# Design review: a minibinder against an SRPBCC family protein

The target is an SRPBCC family protein from Hyphomicrobiales.

Target sequence: MLVLKSSVCVDASPQIVWEYLARVENVTHWVPAINKAWCEDNQSRGEGTVRHCKLDKFAIRETFIEWDEGRSFKYIATGAPMIKSASNRWSLEEINGQTLITSYAEIIVKGGVFGRLLEPMIFLATKYALPNALAPLKYYIETGKAFEGDAKDLPLAAAFC

Starting binder sequence: NKKIKFLLLILRASFVVVAVAEELADELEEDDDDDDDRDEKKKILDAAFEAIILLLMLADKFMDDDDFDFDDDDFDFELTFRQ

Predicted starting complex, target first:
Amino acid sequence: MLVLKSSVCVDASPQIVWEYLARVENVTHWVPAINKAWCEDNQSRGEGTVRHCKLDKFAIRETFIEWDEGRSFKYIATGAPMIKSASNRWSLEEINGQTLITSYAEIIVKGGVFGRLLEPMIFLATKYALPNALAPLKYYIETGKAFEGDAKDLPLAAAFC
Amino acid sequence: NKKIKFLLLILRASFVVVAVAEELADELEEDDDDDDDRDEKKKILDAAFEAIILLLMLADKFMDDDDFDFDDDDFDFELTFRQ
């Protein structure tokens, strides 16, 4: 099982940050690898939401299984190659008028021992899909605009407030 | 044995690609201001990650999907992805 934890300090109130995250199709504005995102049944927030994300070579289906309005949500993702399932929890914490956004992901790999030997490659694929920690998310929330350049060129975003 | 040899080939390829990707990623973080050199490294890094994705897709089909057909055309097969 792979565990990935990332955080970013955003210069905005938790209420503002939540408005950006809670419309889950907005993921296309800050995850460069996602070409399209849409939700089933026109439900784009709340527990039971199902989001589809289209990447260049595969698609991911995400089911939101926990939703604490204004504070956190968690989804289960399937569809990525060699991934049996993944979970990702996003949570907000107010610190001195700023918001710390935390992503906690757990990834279960297919194929037993063989799959475990491929974990370094899977880890790199996951980091490539969300480069430079969470700097594109910080840019999106603080400016209201998706970063149009190469995300690798953004300054490293502070992981603490 | 055929399955084992194929899996070992994927594993060997993954070690090479991971090593190349990690070395190039470290070099890009060194804040090199040479635009031509930086652009070249980014292109190679992008190709390495494309190779990673393709290797993972091939492994996934082998592990999870019995639709991988060797008896019709082993060199011209279509990859089928399960949802």
């Amino acid at each position: 099982m792979l565990v990935l934890k990332s955080s970013v300090c955003v210069d905005a109130s938790p209420q503002i940050v939540w408005e950006y995250l809670a419309r889950v199709e907005n993921v296309t504005h800050w995850v460069p690898a996602i070409n399209k995102a849409w939700c089933e049944d026109n439900q784009s927030r709340g527990e039971g939401t199902v989001r589809h994300c289209k990447l260049d070579k595969f698609a991911i289906r995400e089911t939101f299984i926990e939703w604490d309005e204004g504070r956190s949500f968690k989804y289960i993702a399937t569809g990525a190659p060699m991934i049996k399932s993944a979970s990702n929890r996003w949570s907000l914490e107010e610190i001195n008028g700023q918001t710390l956004i935390t992503s906690y992901a757990e990834i279960i790999v297919k194929g037993g021992v063989f799959g475990r030997l491929l974990e370094p490659m899977i880890f790199l694929a996951t980091k490539y899909a969300l480069p430079n920690a969470l700097a594109p998310l910080k840019y999106y929330i603080e400016t209201g605009k998706a970063f149009e350049g190469d995300a690798k060129d953004l300054p490293l975003a502070a992981a603490f407030c | 044995n055929k399955k084992i040899k194929f899996l070992l080939l994927i594993l060997r390829a993954s070690f090479v690609v991971v090593a190349v990707a990690e070395e190039l990623a470290d070099e890009l973080e060194e804040d090199d201001d040479d635009d031509d050199d930086r652009d070249e490294k980014k292109k190679i890094l992008d190709a390495a990650f494309e190779a990673i994705i393709l290797l993972l897709m091939l492994a996934d089909k082998f592990m999870d999907d019995d639709d991988f057909d060797f008896d019709d055309d082993d060199f011209d097969f279509e990859l089928t992805f399960r949802q």

Every structure and binding effect described here is computed, not measured.

## Design 1

Binder Asp46 changes to Lys and Met57 to Phe. Asp46 hydrogen-bonds to target Tyr128 and forms a salt bridge with Lys152, while Met57 rests against target Lys57 and Pro81.

If these changes are made, the binder is predicted to bind worse, so the starting design remains the baseline. The variant cannot be placed reliably. Lys46 may repel target Lys152, but its effect cannot be separated from that of Phe57.

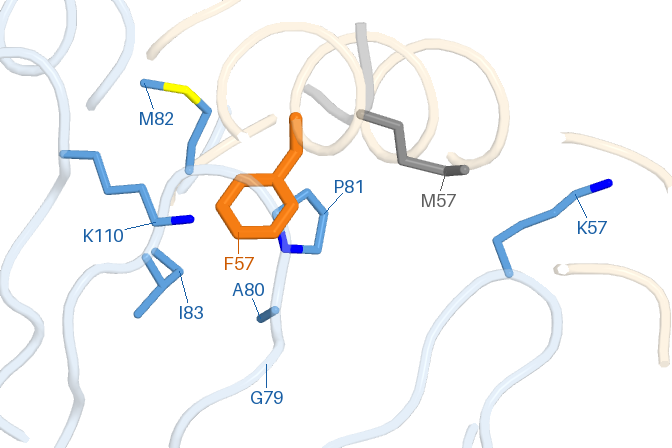
Met57 to Phe, overlaid on the baseline pose near target Lys57 and Pro81, with the old side chain gray, the new one orange and target residues blue. Dashes in these pictures mark polar contacts in a single prediction; the text goes by what most predictions agree on, which may be fewer bonds.

## Design 2

Binder Leu11 changes to Met, Asp46 to Asn, Ile52 to Val and Ile53 to Lys. On the target, Leu11 touches Leu117, Asp46 engages Tyr128 and Lys152, Ile52 meets Met121 and Leu124, and Ile53 meets Lys57 and Phe58.

Modelled with the target, this variant is seemingly a weaker binder and is dropped. Its pose is uncertain. Neutralizing Asp46 and placing a positive charge beside target Lys57 are both plausible costs.

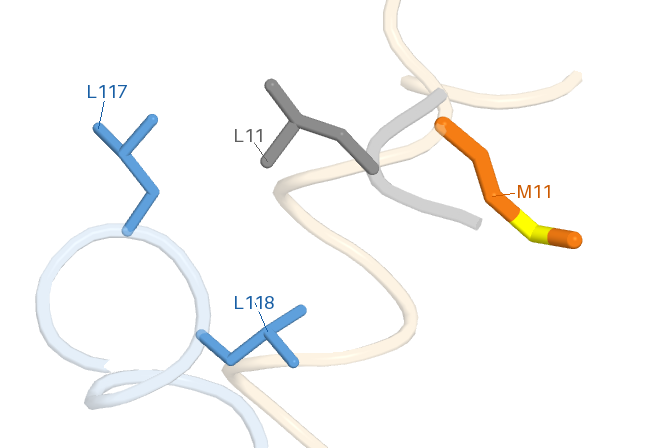
Leu11 to Met, overlaid on the baseline pose beside target Leu117 and Leu118.

## Design 3

Binder Ala21 changes to Met, Arg38 to Tyr, Ala59 to Leu and Asp64 to Ala. Ala21 and Arg38 graze target Leu124 and Asp153, respectively. Ala59 sits against target Met82 and Phe114, and Asp64 pairs with target Lys110.

With these changes, the binder is expected to bind less tightly, and the baseline stands. No dependable pose emerges. Leucine may crowd a space that suits alanine, though any of the changes could contribute.

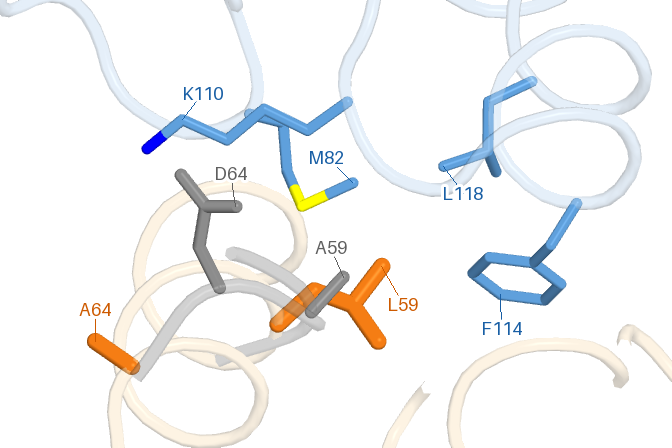
Ala59 to Leu and Asp64 to Ala, with target Met82, Lys110 and Phe114.

## Design 4

Binder Val18 changes to Thr in the first helix, and Phe49 to Met in the second. Val18 contacts target Met121 and Leu124, and Phe49 contacts target Leu124 and Tyr128.

Once both are in the sequence, predicted affinity is higher, and this becomes the baseline. Met49 keeps the same partners, while Thr18 only brushes target Pro120, Met121 and Leu124. Flexible methionine may fit better than a rigid ring, although neither change is tested alone.

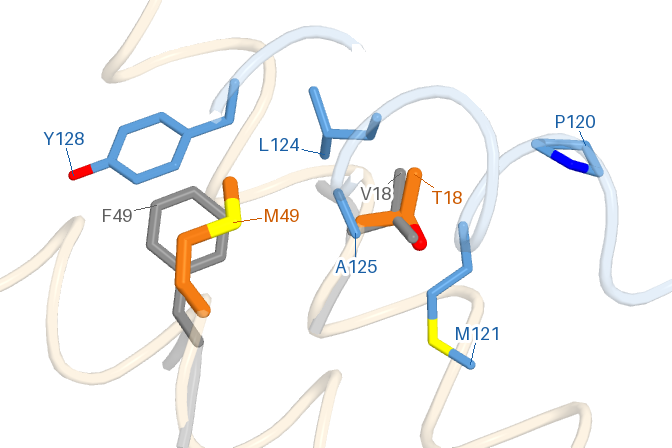
Phe49 to Met and Val18 to Thr, with target Met121, Leu124 and Tyr128.

## Design 5

Binder Leu54, which lies against target Lys57, changes to Glu.

This change strengthens predicted binding and is carried forward. Glu54 keeps the contact and adds a salt bridge, the likely source of the gain: glutamate can lie along a lysine's carbon chain while pairing with its charged tip. Binder Met49 also shifts from target Leu124 to Ala125.

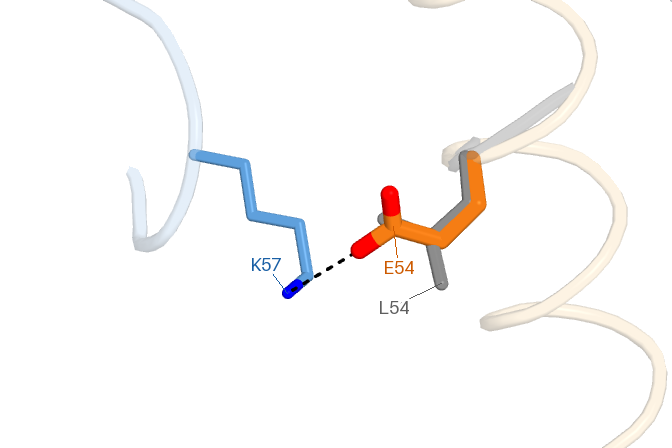
Leu54 to Glu beside target Lys57.

## Design 6

Binder Met49 and Met57 both change to Trp. Met49 touches target Ala125 and Tyr128, and Met57 touches target Lys57 and Pro81.

If both tryptophans go in, the binder is expected to bind worse, so neither is kept. Trp49 retains only target Tyr128. Trp57 meets target Phe58 and Pro81 and hydrogen-bonds to the Lys57 backbone. Elsewhere, target Lys152 loses its salt bridge to binder Asp46 and its packing with Lys42, and binder Leu45 leaves target Tyr128. The large rings may displace the helix, costing more than they add.

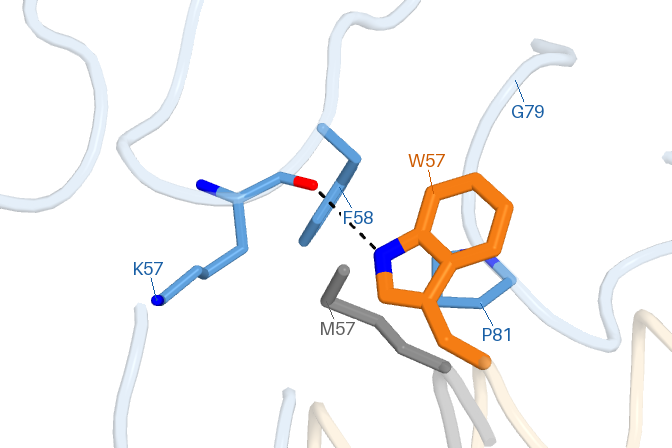
Met57 to Trp, with target Lys57, Phe58 and Pro81.

## Design 7

Binder Met63 changes to Phe and Asp64 to Gln. Met63 contacts target Met82, Gly111 and Phe114, while Asp64 now only skims target Lys110.

In the modelled complex, this variant seems to bind about as well, and the baseline stays. Phe63 keeps the same partners, Gln64 makes no lasting contact, and binder Met49 moves from target Ala125 back to Leu124. Position 63 appears to tolerate either hydrophobic side chain.

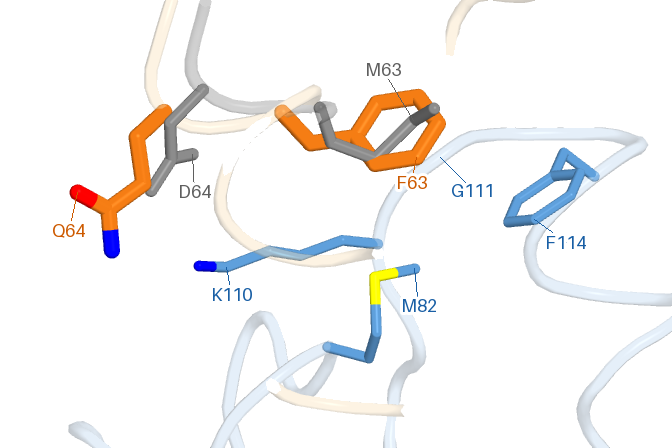
Met63 to Phe and Asp64 to Gln, with target Met82, Lys110, Gly111 and Phe114.

## Design 8

Binder Ile52 changes to Met and Met57 to Val. Ile52 touches target Met121, and Met57 touches target Lys57 and Pro81.

With this pair, the binder is expected to bind more tightly, and both join the baseline. Met52 spans target Met121, Leu124 and Ala125, while Val57 keeps target Pro81. Binder Lys42 loses its packing with target Lys152 and its salt bridge to Asp153, and binder Met49 leaves target Ala125. The longer reach of Met52 may outweigh these losses, though Val57 could also help.

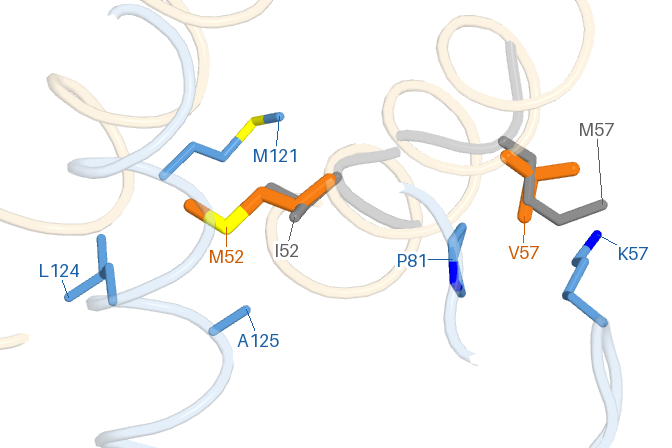
Ile52 to Met and Met57 to Val, with target Pro81, Met121, Leu124 and Ala125.

## Design 9

Binder Leu9 changes to Lys and Ser14 to Ala. Leu9 has no consistent target contact, and Ser14 sits against target Met121.

Once these are in place, computed affinity is essentially unchanged, and the baseline stays. Lys9 remains off the interface, Ala14 keeps target Met121, and binder Leu11 gains target Leu118. That added contact brings no evident benefit.

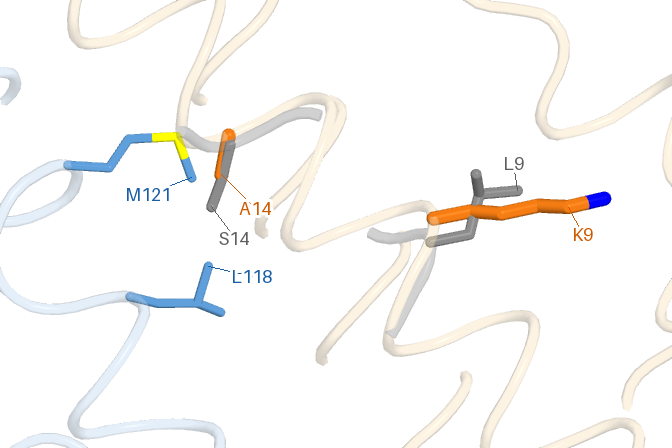
Ser14 to Ala and Leu9 to Lys, with target Leu118 and Met121.

## Design 10

Binder Glu23, a first-helix residue with no stable target partner, changes to Lys.

The change leaves predicted binding about the same and is not kept. Lys23 finds no partner either, which probably explains why reversing the charge matters so little.

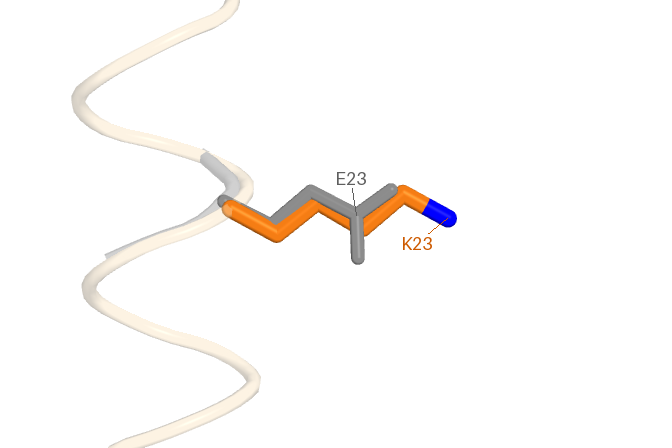
Glu23 to Lys, with no target residue near enough to draw.

## Design 11

Binder Ala25 changes to Met, Asp46 to Leu, Leu56 to Phe and Gln83 to Met. Asp46 forms a salt bridge with target Lys152, and Leu56 nestles among target Pro81, Met82, Met121 and Ile122. The others make no regular contact.

If these changes are made, the binder is predicted to bind far worse, and the baseline stands. Met25 reaches target Leu124 and Lys127, and Met83 stays unengaged. Leu46 loses the salt bridge and only grazes target Tyr128, while Phe56 loses target Met82. These losses are the likeliest causes, in unknown proportion.

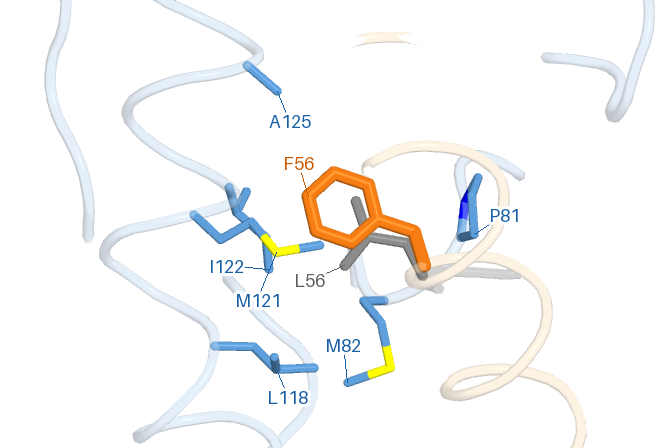
Leu56 to Phe among target Pro81, Met82, Met121 and Ile122.

## Design 12

Binder Leu11 changes to Lys, Phe15 to Tyr and Leu45 to Arg. Leu11 contacts target Leu117, which binder Phe15 just brushes, and Leu45 rests on target Tyr128.

The modelled variant is seemingly a weaker binder and is set aside. Lys11 still meets target Leu117, Tyr15 has no persistent contact, and Arg45 lies against target Lys152. Binder Asp46 loses its salt bridge and sits near the like-charged target Asp150, although binder Lys42 regains its bridge to target Asp153. Disturbed charge pairing and a lysine on a hydrophobic surface may both hurt.

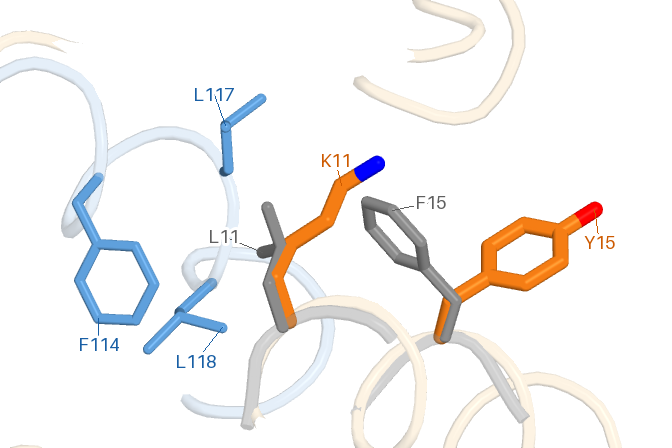
Leu11 to Lys and Phe15 to Tyr, with target Phe114, Leu117 and Leu118.

## Design 13

Binder Asn1 changes to Ser, Ser14 to Ala, Lys42 to Arg and Thr80 to Val. Ser14 contacts target Met121, Lys42 lightly touches target Lys152 and Asp153, and the others lie outside the interface.

With these changes, tighter binding is expected, and this becomes the baseline. Arg42 lies along target Lys152 and hydrogen-bonds to its backbone. Ala14 keeps target Met121, binder Leu11 gains target Phe114 and Leu118, and binder Ser1 and Val80 remain unengaged. Since Ala14 brings no apparent gain in design 9, Arg42 is a plausible contributor, though it is not isolated.

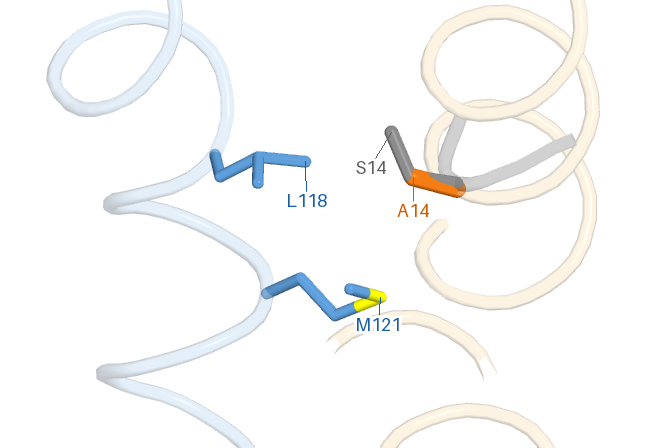
Ser14 to Ala beside target Leu118 and Met121.

## Design 14

Binder Asp26, in the first helix and without a lasting target contact, changes to Lys.

Once Lys26 is in the sequence, predicted affinity is about the same, so the baseline stays. The lysine also makes no regular contact, suggesting that charge here matters little.

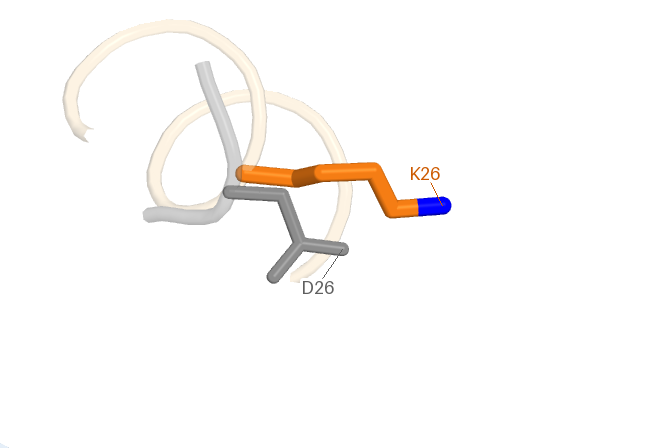
Asp26 to Lys, with no target residue close enough to show.

## Design 15

Binder Ile44 changes to Arg, Phe62 to Ala and Asp64 to Asn. All sit in the second helix, and none consistently touches the target in the baseline.

Together they strengthen predicted binding and are kept. Asn64 grazes target Lys110, Arg44 and Ala62 remain off the interface, and binder Met63 loses target Met82. The contacts do not explain the gain.

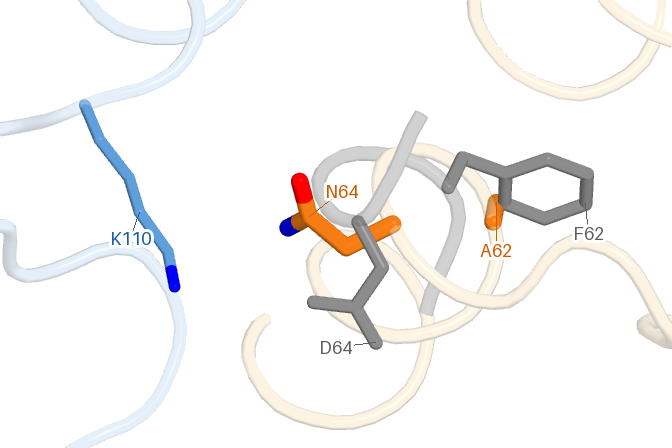
Asp64 to Asn and Phe62 to Ala, with target Lys110.

## Design 16

Binder Ala14 changes to Trp, Arg42 to Lys, Asp60 to Phe and Asn64 to Tyr. Ala14 touches target Met121, Arg42 now pairs with target Asp153, and Asn64 brushes target Lys110. Asp60 sits against target Pro81 and Met82, hydrogen-bonds to the Met82 backbone and forms a salt bridge with Lys110.

If these changes are made, the binder is predicted to bind far worse, and none is kept. No trustworthy pose is found. Phenylalanine cannot replace the polar bonds of Asp60, and Trp14 may crowd target Met121, but the individual effects are unresolved.

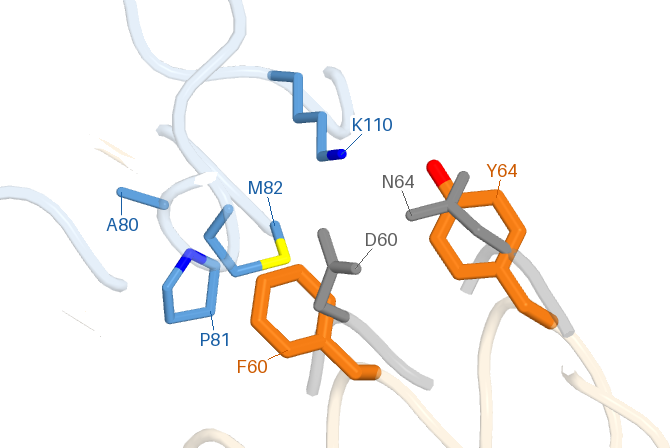
Asp60 to Phe and Asn64 to Tyr, overlaid on the baseline pose near target Pro81, Met82 and Lys110.

## What the target wants from a binder

Design 15 is the best overall, combining the changes from designs 4, 5, 8, 13 and 15. It is predicted to bind far better than the start, with a confidently modelled interface.

Final binder sequence: SKKIKFLLLILRAAFVVTAVAEELADELEEDDDDDDDRDEKRKRLDAAMEAMIELLVLADKAMNDDDFDFDDDDFDFELVFRQ

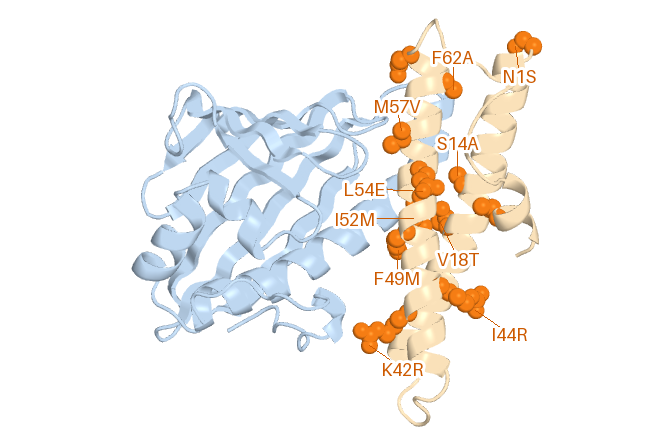
The final complex, with the target pale blue, the binder pale orange and side chains that differ from the start as orange spheres.

The predictions favor a hydrophobic center. On the binder's first helix, Leu7, Ile10, Leu11 and Ala14 cover target Phe114, Leu117, Leu118 and Met121. On the second, Leu45 and Met49 meet target Tyr128, and Met52 spans target Met121, Leu124 and Ala125. Binder Leu56 fits between that target helix and the loop carrying Pro81 and Met82. Compact side chains appear to suit binder positions 14, 57 and 59, while 63 accepts Met or Phe.

Around this center, the predictions favor complementary charges: binder Asp46, Glu54 and Asp60 facing target Lys152, Lys57 and Lys110, respectively, and binder Arg42 facing target Asp153. Only Glu54 is supported by a change made alone.

The predictions disfavor designs that remove the acid at binder position 46 or 60, put positive charge at 11, 45 or 53, enlarge Ala59, or introduce aromatic bulk at 14, 49, 56 or 57. Each of these warnings comes from combined changes. Charge reversals at binder positions 23 and 26 make little predicted difference.